The target is the bacterial Stage V sporulation protein S: MELLKISSKTRPAALAGALAGVIREHGKAEMQAVGAGAVNQAVKAIAIARGYLAPSGVDLVCIPAFVDVKIDDNEKTAIRFIVLPG

The starting design is an 81-residue minibinder: SGLTFFERMDKLHDALGETLAAARTEEQRRVVNKIRVKAVNFRSAMESVPPERAKRLFRPFARKQRAILERHGLELDLEIQ

A model of the two together, with the target as the first chain:
Amino acid sequence: MELLKISSKTRPAALAGALAGVIREHGKAEMQAVGAGAVNQAVKAIAIARGYLAPSGVDLVCIPAFVDVKIDDNEKTAIRFIVLPG
Amino acid sequence: SGLTFFERMDKLHDALGETLAAARTEEQRRVVNKIRVKAVNFRSAMESVPPERAKRLFRPFARKQRAILERHGLELDLEIQ
Repeated sequence: MELLKISSKTRPAALAGALAGVIREHGKAEMQAVGAGAVNQAVKAIAIARGYLAPSGVDLVCIPAFVDVKIDDNEKTAIRFIVLPG
Repeated sequence: SGLTFFERMDKLHDALGETLAAARTEEQRRVVNKIRVKAVNFRSAMESVPPERAKRLFRPFARKQRAILERHGLELDLEIQ
């Protein structure tokens, strides 16, 4: 399964395009966001991707969960979104 | 020249959207979508890198993606300097 690691600096429309592509190809996706800015972009991207996929009859839902991720010497708490057709 | 790393990434995402719209086979669409995921993850990885280094790493990244696209009959309409 493809994991999209979300930057607070990436435009929601670009994230939405990548997300819609993963959903179309694999039927599900995961997004990982560390910090409030990245969470904001992830949620906006899901909202936009619903518009991209609506003509195909696909409606998205997401399940947010806390996860701990380790990046070299640092442990961080992230939010992971499991994104699925409804 | 005067574009920031972030502006370069924005232009790359726009160009990939155009490439996807021009794709005609499922294989071509699969390749573009894989590159879109790589671009999202590349930008995230560069958050731990000084901005001037991220800018230098953009060119080889973007050129590699263009080469992959061209191998599958697709164009990346992006100025890479």

The site spans a target strand (Leu3 to Ile6), a polar loop (Ser7 to Arg11) and the helix that follows. The binder's second helix runs across all three, while its first helix meets target Lys9, Arg11 and Ala14. All structures and outcomes here are predictions from modelled complexes, not measurements.

## Trial 1: V37L

Binder Val37, on the second helix, rests against target Leu4. With V37L, the modelled interaction gets weaker, so the starting sequence remains the working design. Leucine also reaches target Glu2, but binder Val40 loses its contact with Leu4. The longer side chain may disturb the packing beside it.

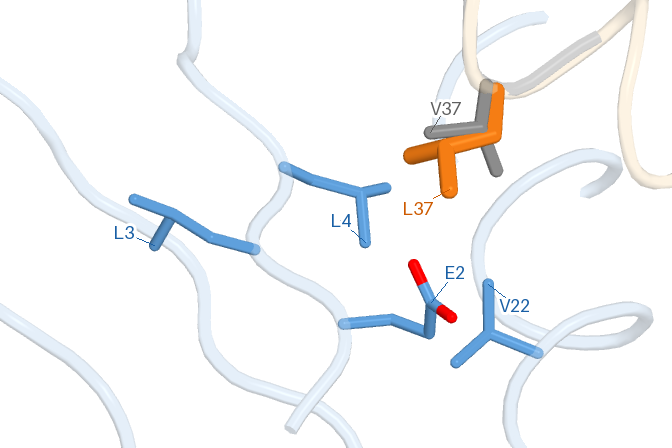
V37L, with the old side chain in gray, the new one in orange and target Glu2, Leu3, Leu4 and Val22 in blue. Each close-up shows one of several predicted models, with close polar atoms joined by dashes; the discussion ignores those that don't recur across predictions.

## Trial 2: T19A and P60I

Binder Thr19 and Pro60, in the first and third helices, make no lasting contact with the target. T19A and P60I together improve the modelled interface, and both enter the working design. The new residues also lack steady contacts, so the interface offers no explanation. Alanine and isoleucine generally suit helices better than the residues they replace, so either edit might steady the fold.

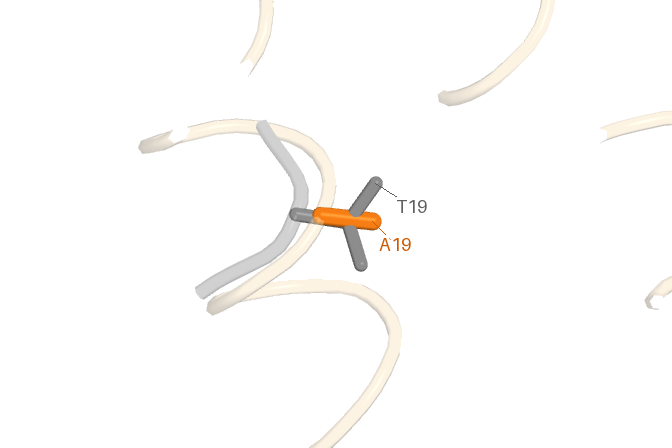
T19A, with no target residue near enough to draw.

## Trial 3: D10V and D14Q

On the binder's first helix, Asp10 and Asp14 form salt bridges with target Arg11, and Asp10 adds a backbone hydrogen bond. After D10V and D14Q, the modelled interface deteriorates sharply, and neither edit is kept. Val10 merely touches Arg11, and Gln14 loses steady contact. Removing the negative charge around that arginine is the likely cost, though the edits cannot be judged separately.

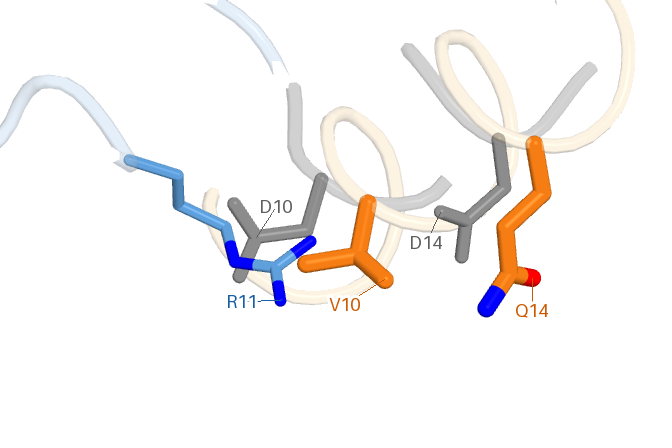
D10V and D14Q beside target Arg11.

## Trial 4: R30K

Binder Arg30, on the second helix, lies against target Glu25. R30K leaves the modelled interaction about the same and is not adopted. Lysine keeps the contact, suggesting that either long, positive side chain suits this acidic neighbour.

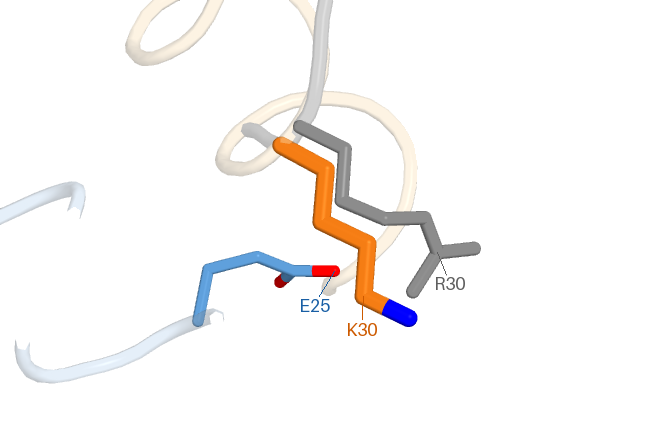
R30K beside target Glu25.

## Trial 5: D10Y and R30K

D10Y replaces the binder aspartate paired with target Arg11, while R30K again changes the residue against target Glu25. The modelled interaction gets weaker, and the pair is dropped. Tyr10 and Lys30 touch the same partners, but the salt bridges from binder positions 10 and 14 disappear. Since R30K alone makes little difference, the uncharged tyrosine is probably responsible.

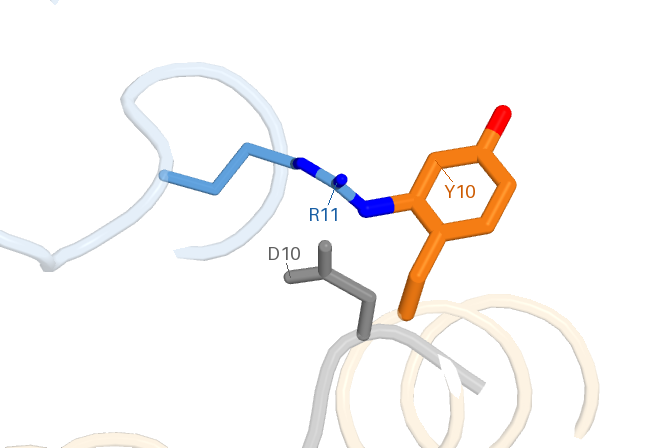
D10Y beside target Arg11.

## Trial 6: D10Q and V37K

Binder Asp10 pairs with target Arg11, and binder Val37 sits on target Leu4. With D10Q and V37K, the modelled interaction becomes much weaker, and the working design stands. The variant cannot be placed reliably on the target, so its contacts are unknown. Losing a salt bridge and putting a charge against leucine are both plausible causes.

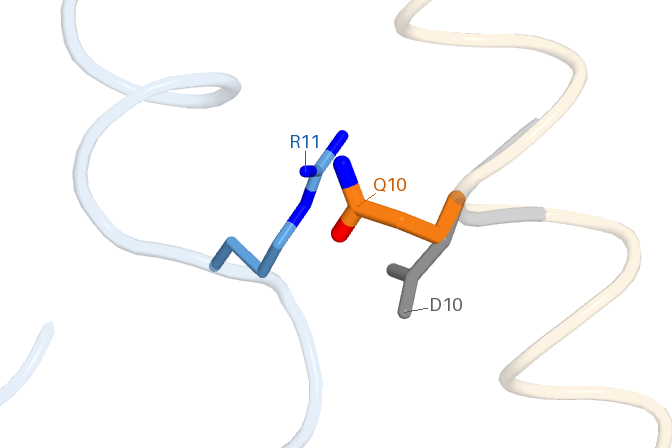
D10Q near target Arg11, with the variant overlaid on the earlier design's pose.

## Trial 7: F6H

Binder Phe6, on the first helix, leans on target Lys9. F6H makes the modelled interaction stronger and joins the working design. Histidine still touches Lys9, and its smaller, polar ring may better suit this charged loop. The gain comes despite losing the binder's Asp10 backbone hydrogen bond and Asp14 salt bridge to target Arg11, so these appear dispensable here. The Asp10 salt bridge remains.

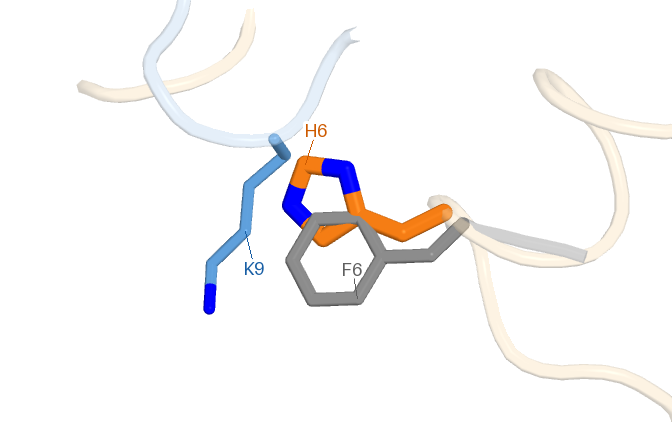
F6H beside target Lys9.

## Trial 8: N33E and R36W

Binder Asn33 and Arg36 face the target helix, the former now only grazing Gly21 and the latter lying on Gly17. N33E and R36W make the modelled interface deteriorate greatly, and both are discarded. Yet Glu33 gains a salt bridge to target Arg24, while Trp36 covers target Gly17 and Ala18 and hydrogen bonds to the Ala14 backbone. These added contacts do not explain the loss, and neither edit can be singled out.

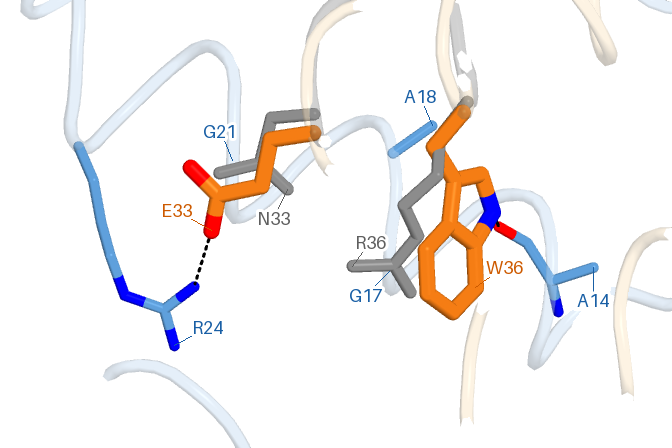
N33E and R36W with target Ala14, Gly17, Ala18, Gly21 and Arg24.

## Trial 9: V40F

Binder Val40 nestles against target Leu4 and Leu15, where strand and helix meet. The modelled interaction gets far weaker with V40F, so valine stays. No dependable bound arrangement emerges. Both side chains are hydrophobic, which points to size: the ring probably cannot fit where valine does.

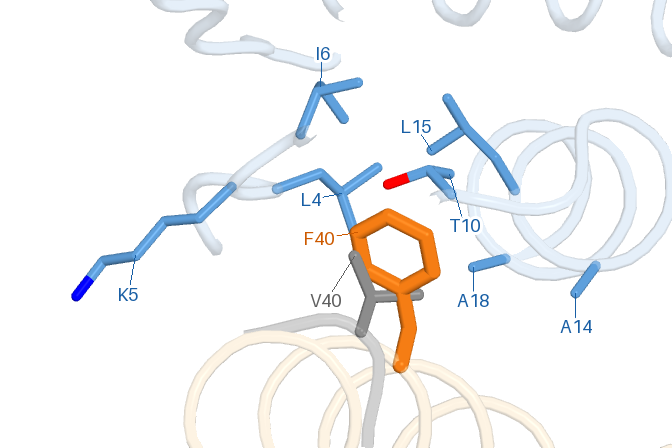
V40F among target residues including Leu4, Ile6, Leu15 and Ala18.

## Trial 10: R43Q and E47Q

Binder Arg43 lies along target Ser7, Lys9 and Thr10, hydrogen bonding to the Lys9 backbone, while binder Glu47 bonds to Ser7. With R43Q and E47Q, the modelled interface improves, and the working design takes both. Gln43 hydrogen bonds to Thr10, and Gln47 keeps the bond to Ser7. Neutral amides may suit these loop hydroxyls while reducing positive charge near target Lys9 and Arg11, but the credit belongs to the pair.

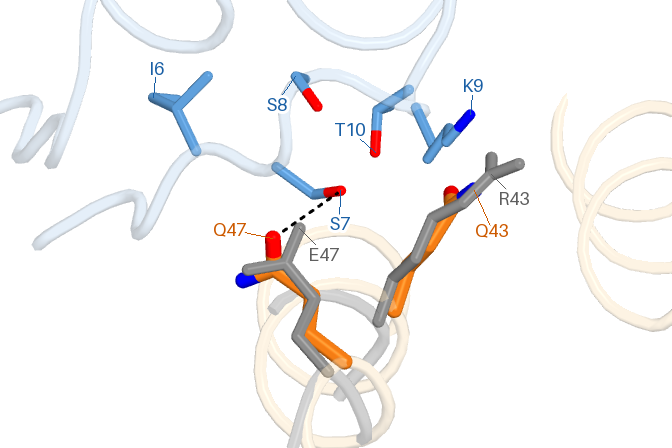
R43Q and E47Q along target Ile6 to Thr10.

## Trial 11: S44A

Binder Ser44 touches Lys5 on the target strand. The modelled interface is essentially unchanged by S44A, and serine is retained. Alanine makes the same contact, suggesting that the hydroxyl contributes little in the working design.

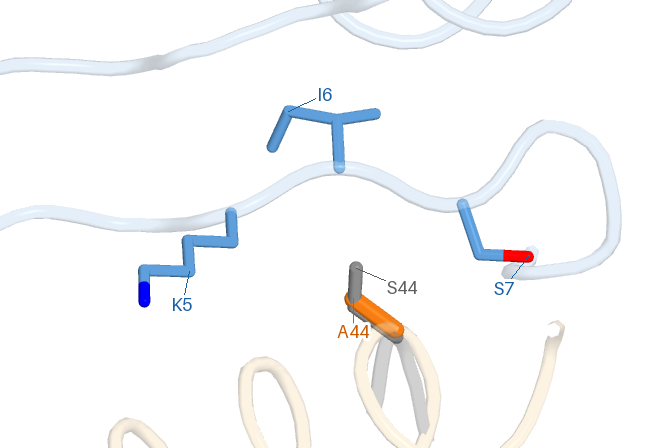
S44A beside target Lys5, Ile6 and Ser7.

## Trial 12: R36F and Q43R

Binder Arg36 covers target Gly17 and Ala18, and binder Gln43 bonds to target Thr10. R36F and Q43R leave the modelled interaction much weaker and are set aside. Phe36 keeps only the Ala18 contact, while the restored Arg43 skims target Lys9 and Arg11 without bonding to Thr10. Either edit could contribute. Both aromatic replacements at position 36 accompany large losses, but neither is tested alone.

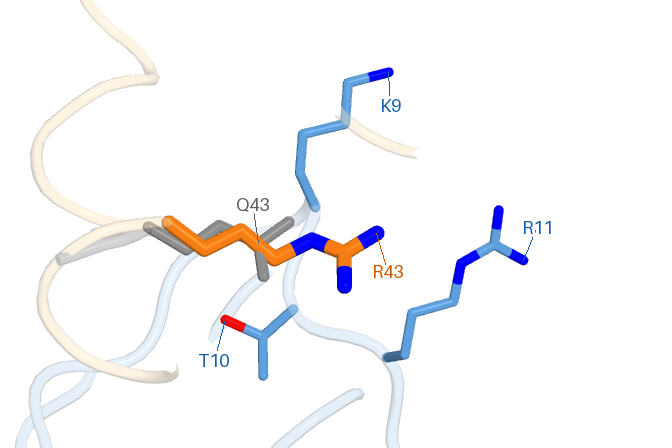
Q43R beside target Lys9, Thr10 and Arg11.

## Trial 13: S48M

Binder Ser48, on the second helix, scarcely reaches Asp72 in another target loop. S48M brings no clear change in the modelled interaction and is not carried forward. Methionine settles against target Ile71 and Asp72, but this peripheral contact may be too exposed to add much.

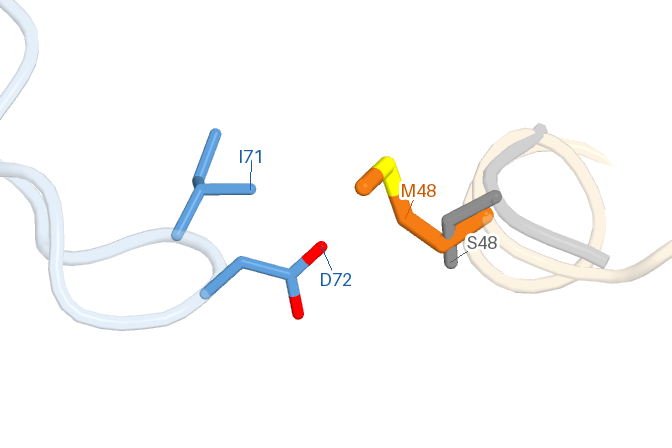
S48M beside target Ile71 and Asp72.

## Trial 14: V37W and S44F

Binder Val37 and Ser44 meet the target strand at Leu4 and Lys5, respectively. Under V37W and S44F, the modelled interface deteriorates, so neither is kept. Trp37 spreads over target Glu2, Leu4 and Val22 and hydrogen bonds to Glu2, while Phe44 adds contact with target Ile6. Excess bulk at position 37 would agree with V37L, although Phe44 may share the cost.

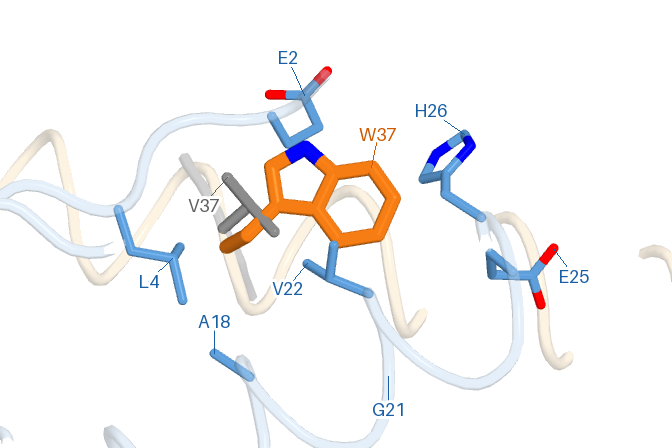
V37W among target residues including Glu2, Leu4 and Val22.

## Trial 15: S48R

S48R puts a positive charge where binder Ser48 just brushes target Asp72. The modelled interaction stays about level, and the working design keeps serine. Arginine forms a salt bridge with Asp72 and touches target Ile71. The cost of shedding water and fixing a flexible side chain may offset that attraction.

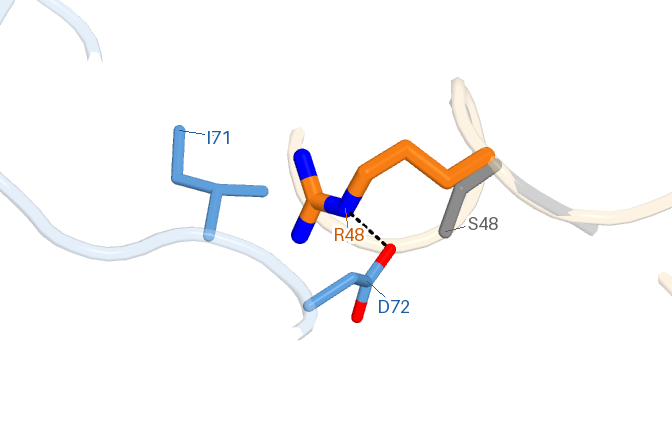
S48R beside target Ile71 and Asp72.

## Trial 16: H13Q and N33S

Binder His13 and Asn33 rest on the target helix at Ala14 and Gly21, respectively. The modelled interaction weakens with H13Q and N33S, and both are dropped. Gln13 still meets Ala14, but Ser33 only grazes target Gly21 and Val22. Losing the ring or shortening residue 33 could leave this shallow surface less well covered.

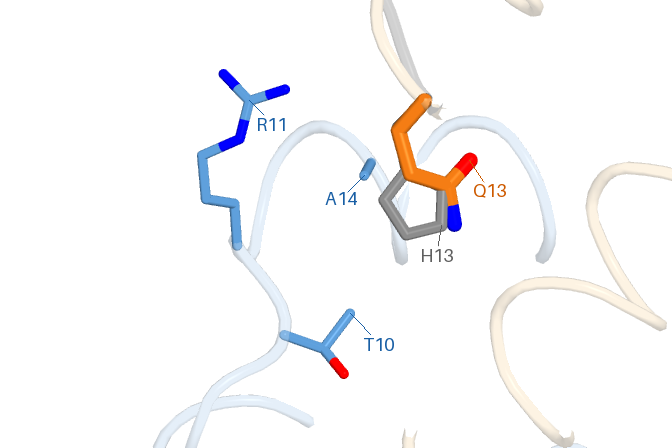
H13Q with target Thr10, Arg11 and Ala14.

## Trial 17: S44D

S44D places an acid where binder Ser44 touches target Lys5. The modelled interface holds roughly steady, and the edit is not taken up. Aspartate contacts target Lys5 and Ile6 but forms no salt bridge, which may be why its charge brings no benefit.

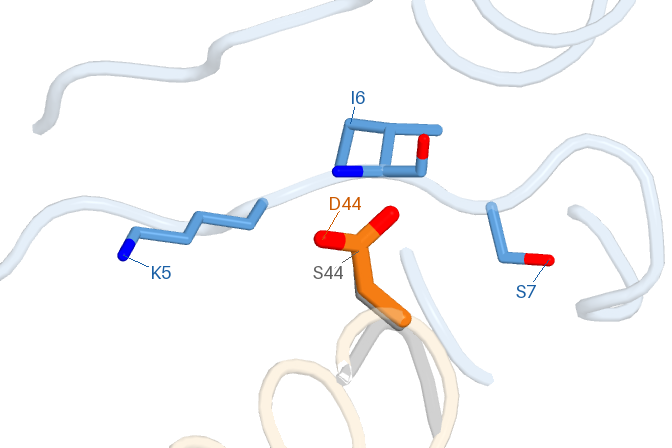
S44D beside target Lys5, Ile6 and Ser7.

## The final design

The best design overall carries F6H, T19A, R43Q, E47Q and P60I: SGLTFHERMDKLHDALGEALAAARTEEQRRVVNKIRVKAVNFQSAMQSVPPERAKRLFRIFARKQRAILERHGLELDLEIQ

Its modelled interaction is far stronger than that of the starting design, and its interface is predicted with confidence.

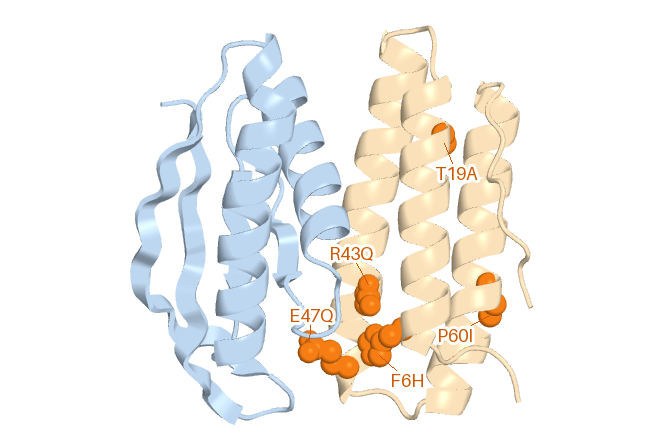
The final complex, with the target in pale blue, the binder in pale orange and side chains changed from the start as orange spheres.

## What this target wants from a binder

The predictions favor compact hydrophobic side chains at the centre, with binder Val37 on target Leu4 and binder Val40 on target Leu4 and Leu15. Nearby, binder Asn41 hydrogen bonds to the target strand's backbone, though no trial tests it.

Along the target loop, they favor an acid at binder position 10 for Arg11, histidine over phenylalanine at 6 for Lys9, and the glutamine pair at 43 and 47 for Thr10 and Ser7. Against the target helix, they support keeping binder His13, Asn33 and Arg36, although that evidence comes only from paired edits.

Other binder positions are more forgiving: 30 accepts arginine or lysine, 44 accepts several small residues, and extra contacts from 48 bring no clear gain. The predictions argue against removing the acid at 10 or enlarging 37 or 40, and less certainly against a charge at 37 or an aromatic ring at 36.